Client: The target is the Holliday junction resolvase RuvX from Mycoplasmopsis.

Target sequence: MRKLALDIGAASCGFAITDEQEIISSSLINLKFPENDFERIYEQIKIYLSEYKIDGLVIGYPLKIDGSKSSTTLMVEEVTERIKEIFNLPILFVNEQYSTKKAHWSND

Starting nanobody binder: QVQLQESGGGLVQAGGSLRLSCAASGNIDINYPMGWYRQAPGKEREFVAAIYSDGFTFYADSVKGRFTISRDNAKNTVYLQMNSLKPEDTAVYYCASGYLEYWGQGTQVTVSS

The two are predicted to dock like this:
């Protein structure tokens, strides 16, 4: 089973995927779409679920010093809530630098 | 409702080791990952490590090779073994579950040179 990583933006979403042993990761696409057309994200996830055995998600999340939530944070939360409703997969939030750009995940 | 309780923090010399525990109680969804986050004074909170129920682990680059996360599903407890500690590891360490829905109170780790 693999993990799928998302870097959600208002008009784009970067995707990456692990191998089954979590030793390496591969960039998939940086999906572009009209601003706030998040249905494109859900459609792309469905495509990857049909192609790979995915059992969890890793999503980049802005972790702020004061715990405040920017408009980007609220957007990520809203989109992620929808993803949770549609796919019912376990979700891990990480600092944005660890989502798709640094896809080094391991069982070490 | 879910309650998370951290333990095991303290003062340790650089190069030393600590083991943190996070006991979860309540109606926790055991299929969601559990993890550790930390925050030093004046810094953003940062991800440290997480473990999924199937044993899959994910680490921040800054702790990879030094920290090991593990999980005892029967006890609903997650552990963080911290070896080769550095002063830069000084922070309050928080246990969290799911996608940050539940947080513990935090435990202080202080690494002296």
């Amino acid at each position: 089973m693999r993990k799928l990583a998302l870097d959600i933006g208002a008009a784009s979403c970067g995707f990456a995927i692990t191998d089954e042993q979590e030793i390496i990761s591969s960039s998939l696409i940086n999906l572009k779409f009209p601003e706030n057309d998040f249905e494109r994200i859900y459609e792309q996830i469905k495509i990857y679920l049909s192609e790979y055995k995915i059992d969890g998600l890793v999503i980049g999340y802005p972790l702020k010093i004061d715990g405040s939530k920017s408009s980007t944070t609220l957007m990520v939360e809203e989109v992620t809530e929808r993803i949770k409703e549609i796919f019912n997969l376990p979700i891990l939030f990480v600092n944005e630098q660890y989502s798709t750009k640094k896809a080094h995940w391991s069982n070490d | 409702q879910v309650q998370l309780q951290e333990s095991g923090g303290g003062l340790v010399q650089a190069g030393g080791s600590l083991r943190l525990s996070c006991a979860a109680s309540g109606n926790i969804d055991i299929n969601y990952p559990m993890g550790w986050y930390r925050q030093a004074p004046g810094k953003e909170r940062e991800f440290v490590a997480a473990i999924y129920s199937d044993g899959f682990t994910f680490y921040a680059d800054s702790v990879k090779g030094r920290f090991t996360i593990s999980r005892d599903n029967a006890k609903n407890t997650v552990y963080l073994q911290m070896n080769s500690l550095k002063p830069e590891d000084t922070a309050v360490y928080y246990c969290a579950s799911g996608y940050l829905e539940y947080w513990g109170q935090g435990t202080q780790v202080t690494v002296s040179s």

Consultant: Every structure and binding outcome here is computed, not measured.

Client: The first candidate carries Y52W and T57P. Binder Y52 touches target K3, P90 and L92 and hydrogen-bonds to L57's backbone; binder T57 has no stable partner. Is this pair predicted to improve binding, or is it a liability?

Consultant: It improves predicted binding and becomes the running best. W52 loses the hydrogen bond but adds target G56, while P57 grazes target E22. The larger ring may cover this largely nonpolar patch better, though neither replacement is tested alone.

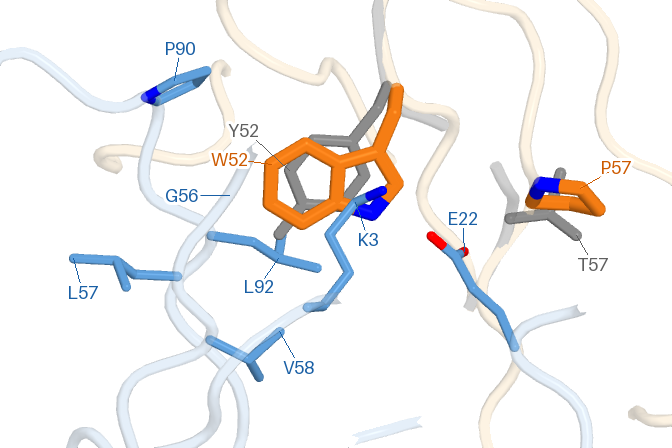
Y52W and T57P near target K3, E22, P90 and L92, with old side chains gray, new ones orange and target residues blue. In every panel, a dashed line is a polar contact in that particular model; the description keeps to bonds found in a majority of the models.

Client: Binder Y32 rests on target P90 and I91, and binder L100 on target Y61, L63 and F93. Does Y32K with L100F enhance predicted binding?

Consultant: Yes, it does, and both carry forward. F100 keeps the same neighbours, and its ring plausibly suits that aromatic, hydrophobic surface. K32 sits near the similarly charged target K84, which offers no obvious benefit.

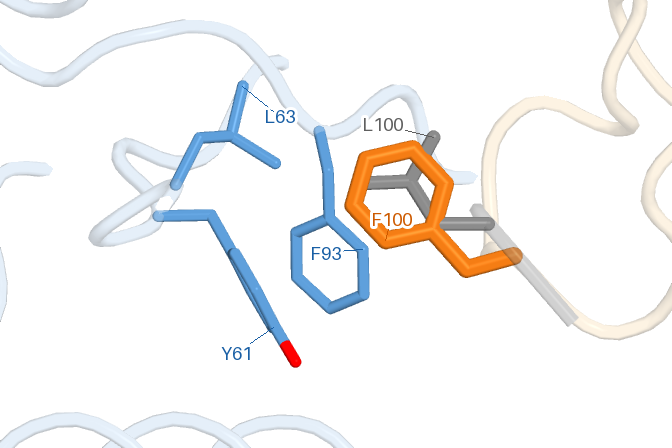
L100F beside target Y61, L63 and F93.

Client: Binder D54 lies near target D55, and binder F100 covers that hydrophobic surface. Is my colleague right that D54G with F100L is predicted to bind more poorly than the running best?

Consultant: Yes, far more poorly, with no reliable binding arrangement predicted. Removing a like-charge pairing sounds helpful, but losing the ring or loosening CDR2 with glycine may outweigh it.

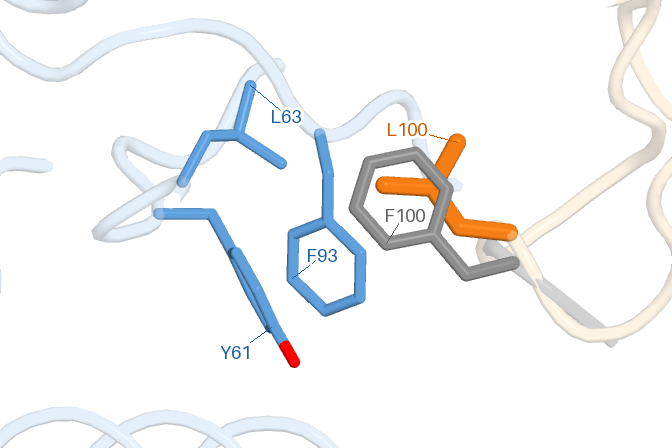
F100L overlaid on the earlier design's pose, with target Y61, L63 and F93.

Client: Binder F58 touches target V94, A103, H104 and W105. Binder Y99 touches target T80, K84, I91 and F93 and hydrogen-bonds to E81. Is F58Y with Y99F predicted to strengthen or weaken binding?

Consultant: Predicted to weaken it greatly. One ring gains a hydroxyl and the other loses one, but with the binder's placement uncertain, contacts cannot tell us which matters.

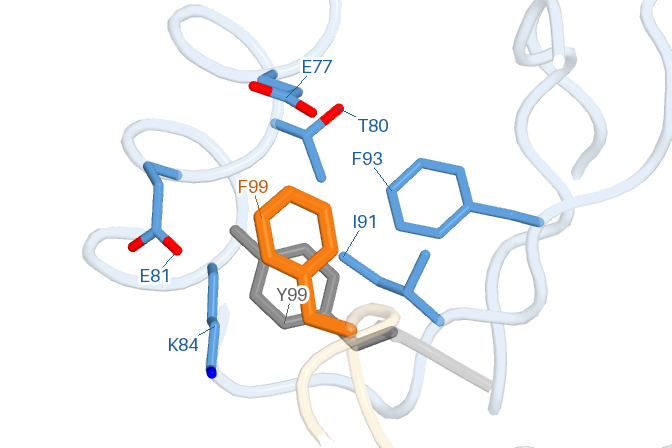
Y99F among target T80, E81, K84, I91 and F93.

Client: Binder F56 touches target E22, binder P57 has no lasting contact, and Y99 sits as before. Does predicted binding get worse or better with F56N, P57V and Y99D?

Consultant: Better, most likely, and all three join the running best. N56 hydrogen-bonds to target E22, and V57 stays unengaged. D99 forms a salt bridge with target K84 while still touching I91. Giving those charged target residues polar partners may explain the gain.

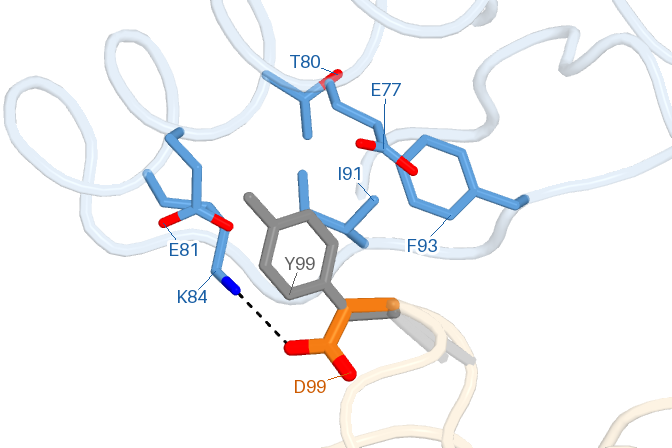
Y99D with target E81, K84, I91 and F93.

Client: Binder F58 now touches target Y98 and K102, binder G98 shares a backbone hydrogen bond with target F93, and D99 has its salt bridge. Assess whether F58I, G98F and D99Y damage predicted binding.

Consultant: They do; it suffers badly. The binder shifts, putting I58 against target S70, S71 and L74, F98 against target L74, and Y99 against target E77, E78 and E81. Disrupting the CDR3 anchors may release it from its site.

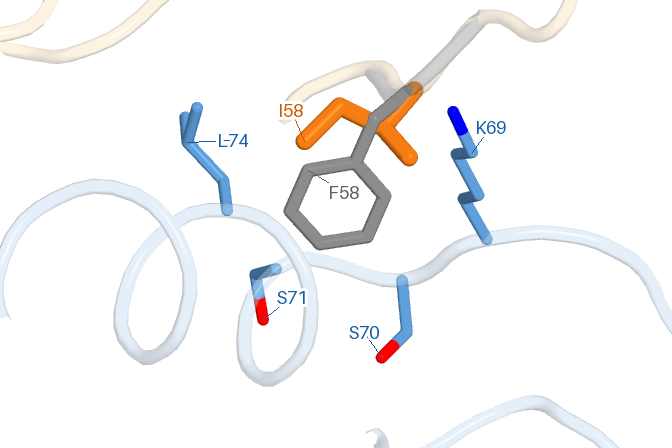
F58I near target S70, S71 and L74, with the old binder overlaid on the candidate's pose.

Client: Binder N31 grazes target P90, and binder G98 has that backbone bond. Is N31L with G98D a predicted improvement or a liability?

Consultant: A large liability, as modelled. L31 still only brushes target P90, while D98 loses the bond and scarcely reaches target I91. Aspartate may fit poorly so close to the target strand.

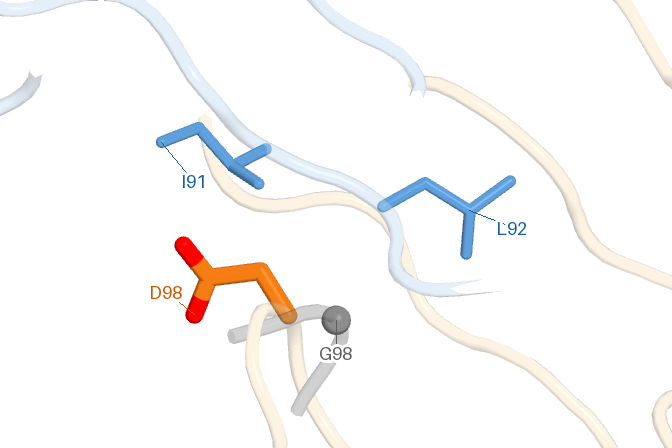
G98D beside target I91 and L92.

Client: Binder D99 pairs with target K84, and binder F100 covers target Y61, L63 and F93. Does D99N with F100E enhance predicted binding?

Consultant: No, it reduces it sharply. N99 hydrogen-bonds to target I91's backbone but lacks the salt bridge, and E100 keeps only target F93. Charge probably disappears where it helps and appears where nonpolar contact suits better.

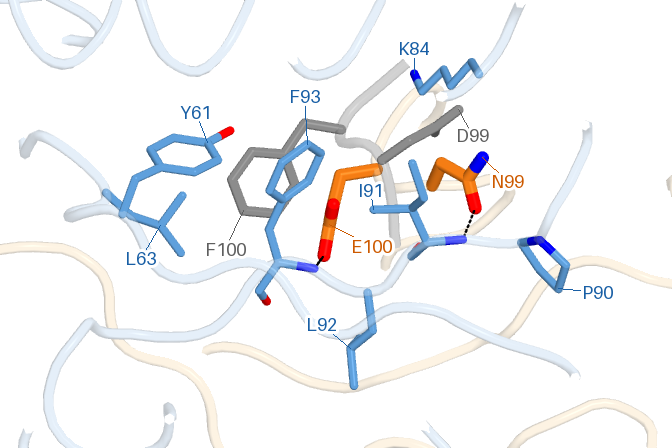
D99N and F100E with target Y61, L63, K84, I91 and F93.

Client: Starting from those same contacts, my colleague expects D99Y with F100S to bind more poorly than the running best. Is that true?

Consultant: Yes, predicted binding is far poorer, and no dependable arrangement emerges. Tyrosine cannot form the salt bridge, and serine is presumably too small and polar to replace the ring.

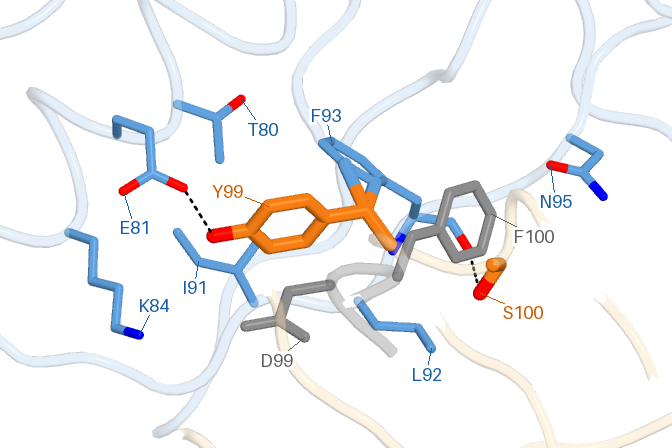
D99Y and F100S near target K84, I91 and F93.

Client: Binder F58 meets target Y98 and K102, and binder F100 meets target Y61, L63 and F93. Is F58N with F100Y predicted to strengthen or weaken binding?

Consultant: Predicted to weaken it. N58 touches target L92 instead, Y100 loses target L63, and binder E44 leaves target L63, K64 and I65. The added hydroxyl may unsettle packing along that loop, though F58N could contribute too.

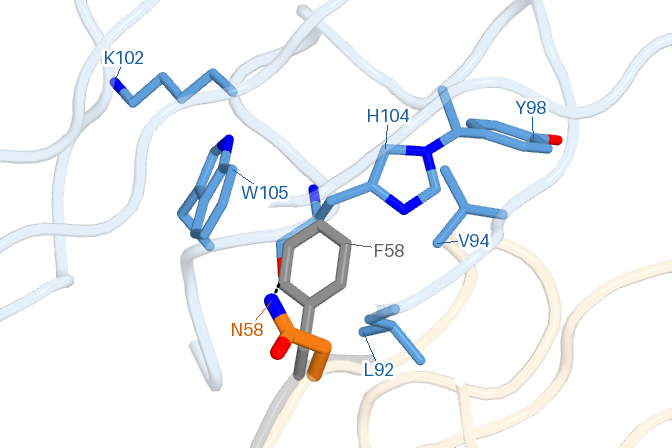
F58N with target L92, V94, Y98 and K102.

Client: Binder K32 sits near target K84, and binder A50 touches target L92. Does predicted binding get worse or better with K32E and A50S?

Consultant: Much worse, most likely. E32 finds no stable partner despite the charge reversal. Binder S50 hydrogen-bonds to the target's own S50, outside the usual site, suggesting displacement. A hydroxyl may be unwelcome against target L92.

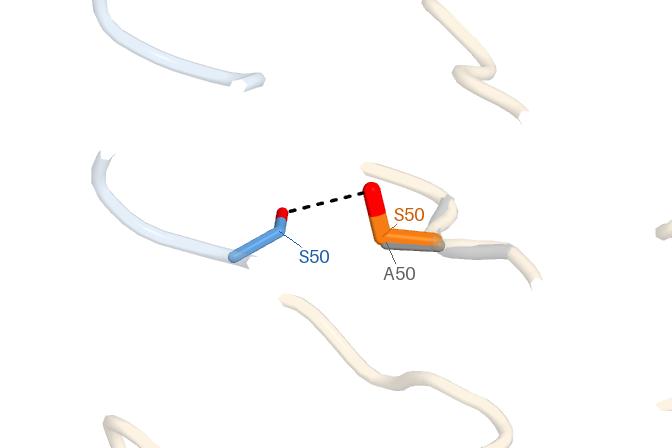
Binder A50S and target S50, with the old binder overlaid on the candidate's pose.

Client: Binder W52 spans target K3, G56, V58, P90 and L92, while binder F100 covers its hydrophobic patch. Assess whether W52Q with F100I damages predicted binding.

Consultant: It does, severely, and the binder cannot be placed with confidence. Removing both aromatic rings probably sacrifices too much packing surface.

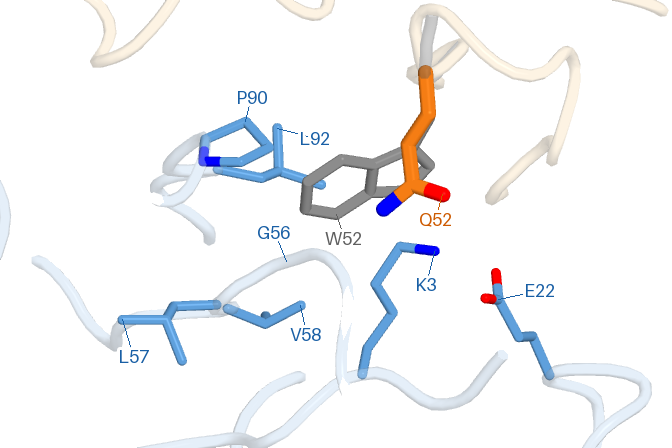
W52Q overlaid on the earlier design's pose, with target K3, V58, P90 and L92.

Client: With binder W52 on that same surface and D99 paired with target K84, are W52Y and D99Y predicted to improve binding, or are they a liability?

Consultant: A large predicted liability, with no trustworthy placement. Both restore starting residues, so what a position tolerates seems to depend on the replacements made around it.

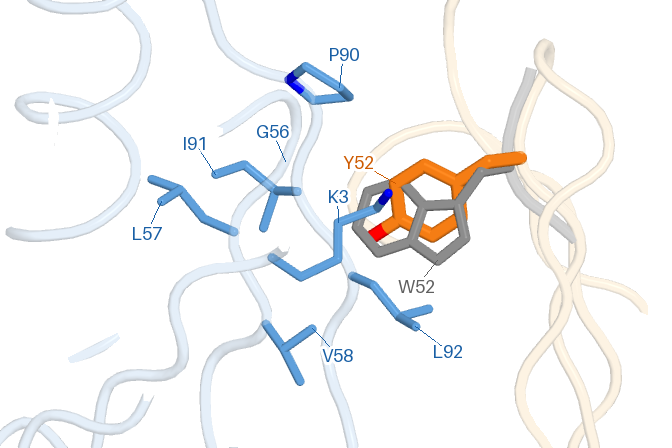
W52Y overlaid on the earlier design's pose, with target K3, L57, P90 and L92.

Client: Binder N56 hydrogen-bonds to target E22, F58 touches target Y98 and K102, and G98 bonds to target F93's backbone. Do N56K, F58W and G98M enhance predicted binding?

Consultant: No, they reduce it. K56 forms a salt bridge with target E22 but approaches the positive K3. W58 spreads across target K3, T18, E22, V58, L92 and W105, and M98 keeps the backbone bond. Repulsion, or binder F47 losing target L92, may matter, but the contacts don't clearly explain the decline.

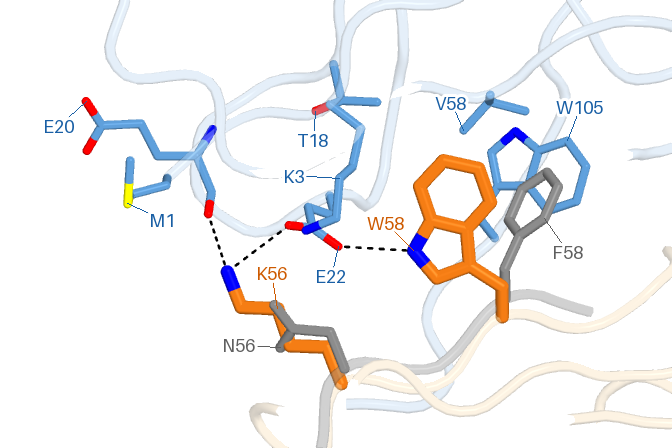
F58W and N56K near target K3, T18, E22 and W105.

Client: Binder P33 rests on target I91 and L92, and binder D54 lies near target D55. My colleague expects P33W with D54Q to bind more poorly than the running best. Your opinion?

Consultant: Your colleague is right: predicted binding falls steeply. W33 keeps those neighbours and hydrogen-bonds to target I91's backbone, while Q54 only skims target D55. However, binder Q39 and E44 lose target I65 and L63, respectively, so the bulky ring may nudge the binder out of place.

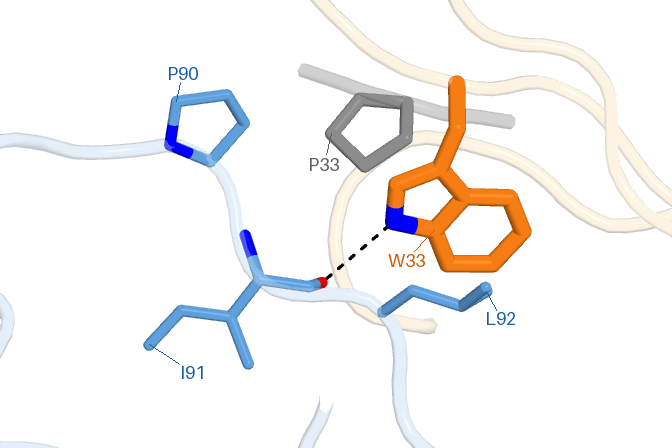
P33W beside target P90, I91 and L92.

Client: Binder G98 bonds to target F93's backbone, and binder F100 covers target Y61, L63 and F93. Is G98Q with F100M predicted to strengthen or weaken binding?

Consultant: Predicted to weaken it greatly. Q98 makes no lasting contact, and M100 misses target Y61. Losing both backbone pairing and aromatic contact is a plausible cause.

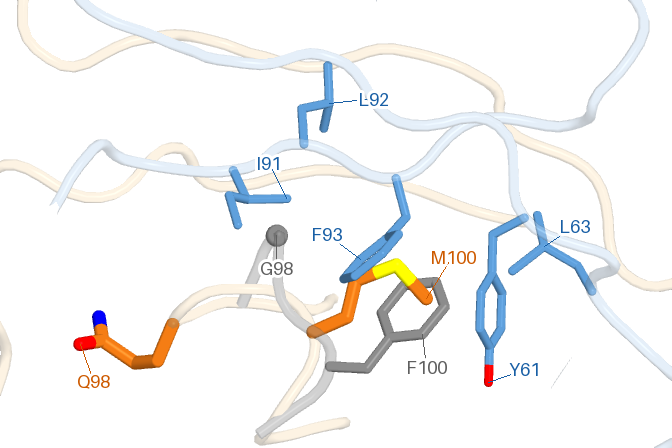
F100M and G98Q with target Y61, L63, I91, L92 and F93.

Client: Binder P33 touches target I91 and L92, F58 touches target Y98 and K102, and D99 pairs with target K84. Does predicted binding get worse or better with P33A, F58M and D99W?

Consultant: Far worse, most likely, with no convincing arrangement. Proline's rigidity, the ring at 58 and the negative charge all go together, so no single replacement can be blamed.

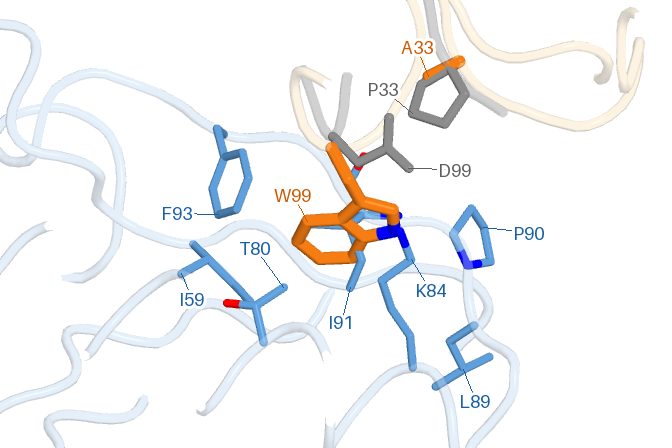
D99W and P33A overlaid on the earlier design's pose, with target K84, P90, I91 and F93.

Client: Which design comes out best overall?

Consultant: The fifth candidate, carrying Y32K, Y52W, F56N, T57V, Y99D and L100F relative to the start. Its predicted binding is far better than the starting design's, and its interface is confidently modelled.

Final sequence: QVQLQESGGGLVQAGGSLRLSCAASGNIDINKPMGWYRQAPGKEREFVAAIWSDGNVFYADSVKGRFTISRDNAKNTVYLQMNSLKPEDTAVYYCASGDFEYWGQGTQVTVSS

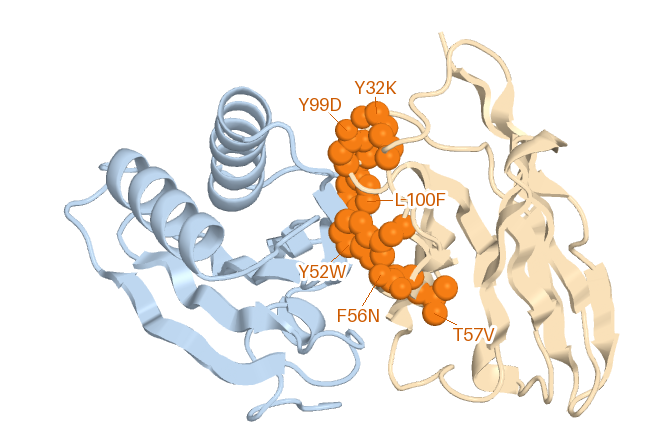
The final complex, with the target pale blue, the binder pale orange and side chains that differ from the start as orange spheres.

Client: What does this target want from a binder?

Consultant: The predictions favor nonpolar cover around target P90 to V94. That means tryptophan at binder 52 against target P90 and L92, phenylalanine at 100 against target Y61, L63 and F93, and compact P33 and A50 against target L92. Binder G98 and Y37 hydrogen-bond to target F93's backbone, while binder F47 and F58 reach target Y98, and binder Q39 and E44 hold the target loop around I65.

They also favor aspartate at binder 99 facing target K84, and asparagine at 56 facing target E22. They disfavor candidates that give up the rings at 52 or 100, remove the charge at 99, replace G98 or F58, or add bulk at 33. Because the replacements all come in groups, each single-position preference remains an inference.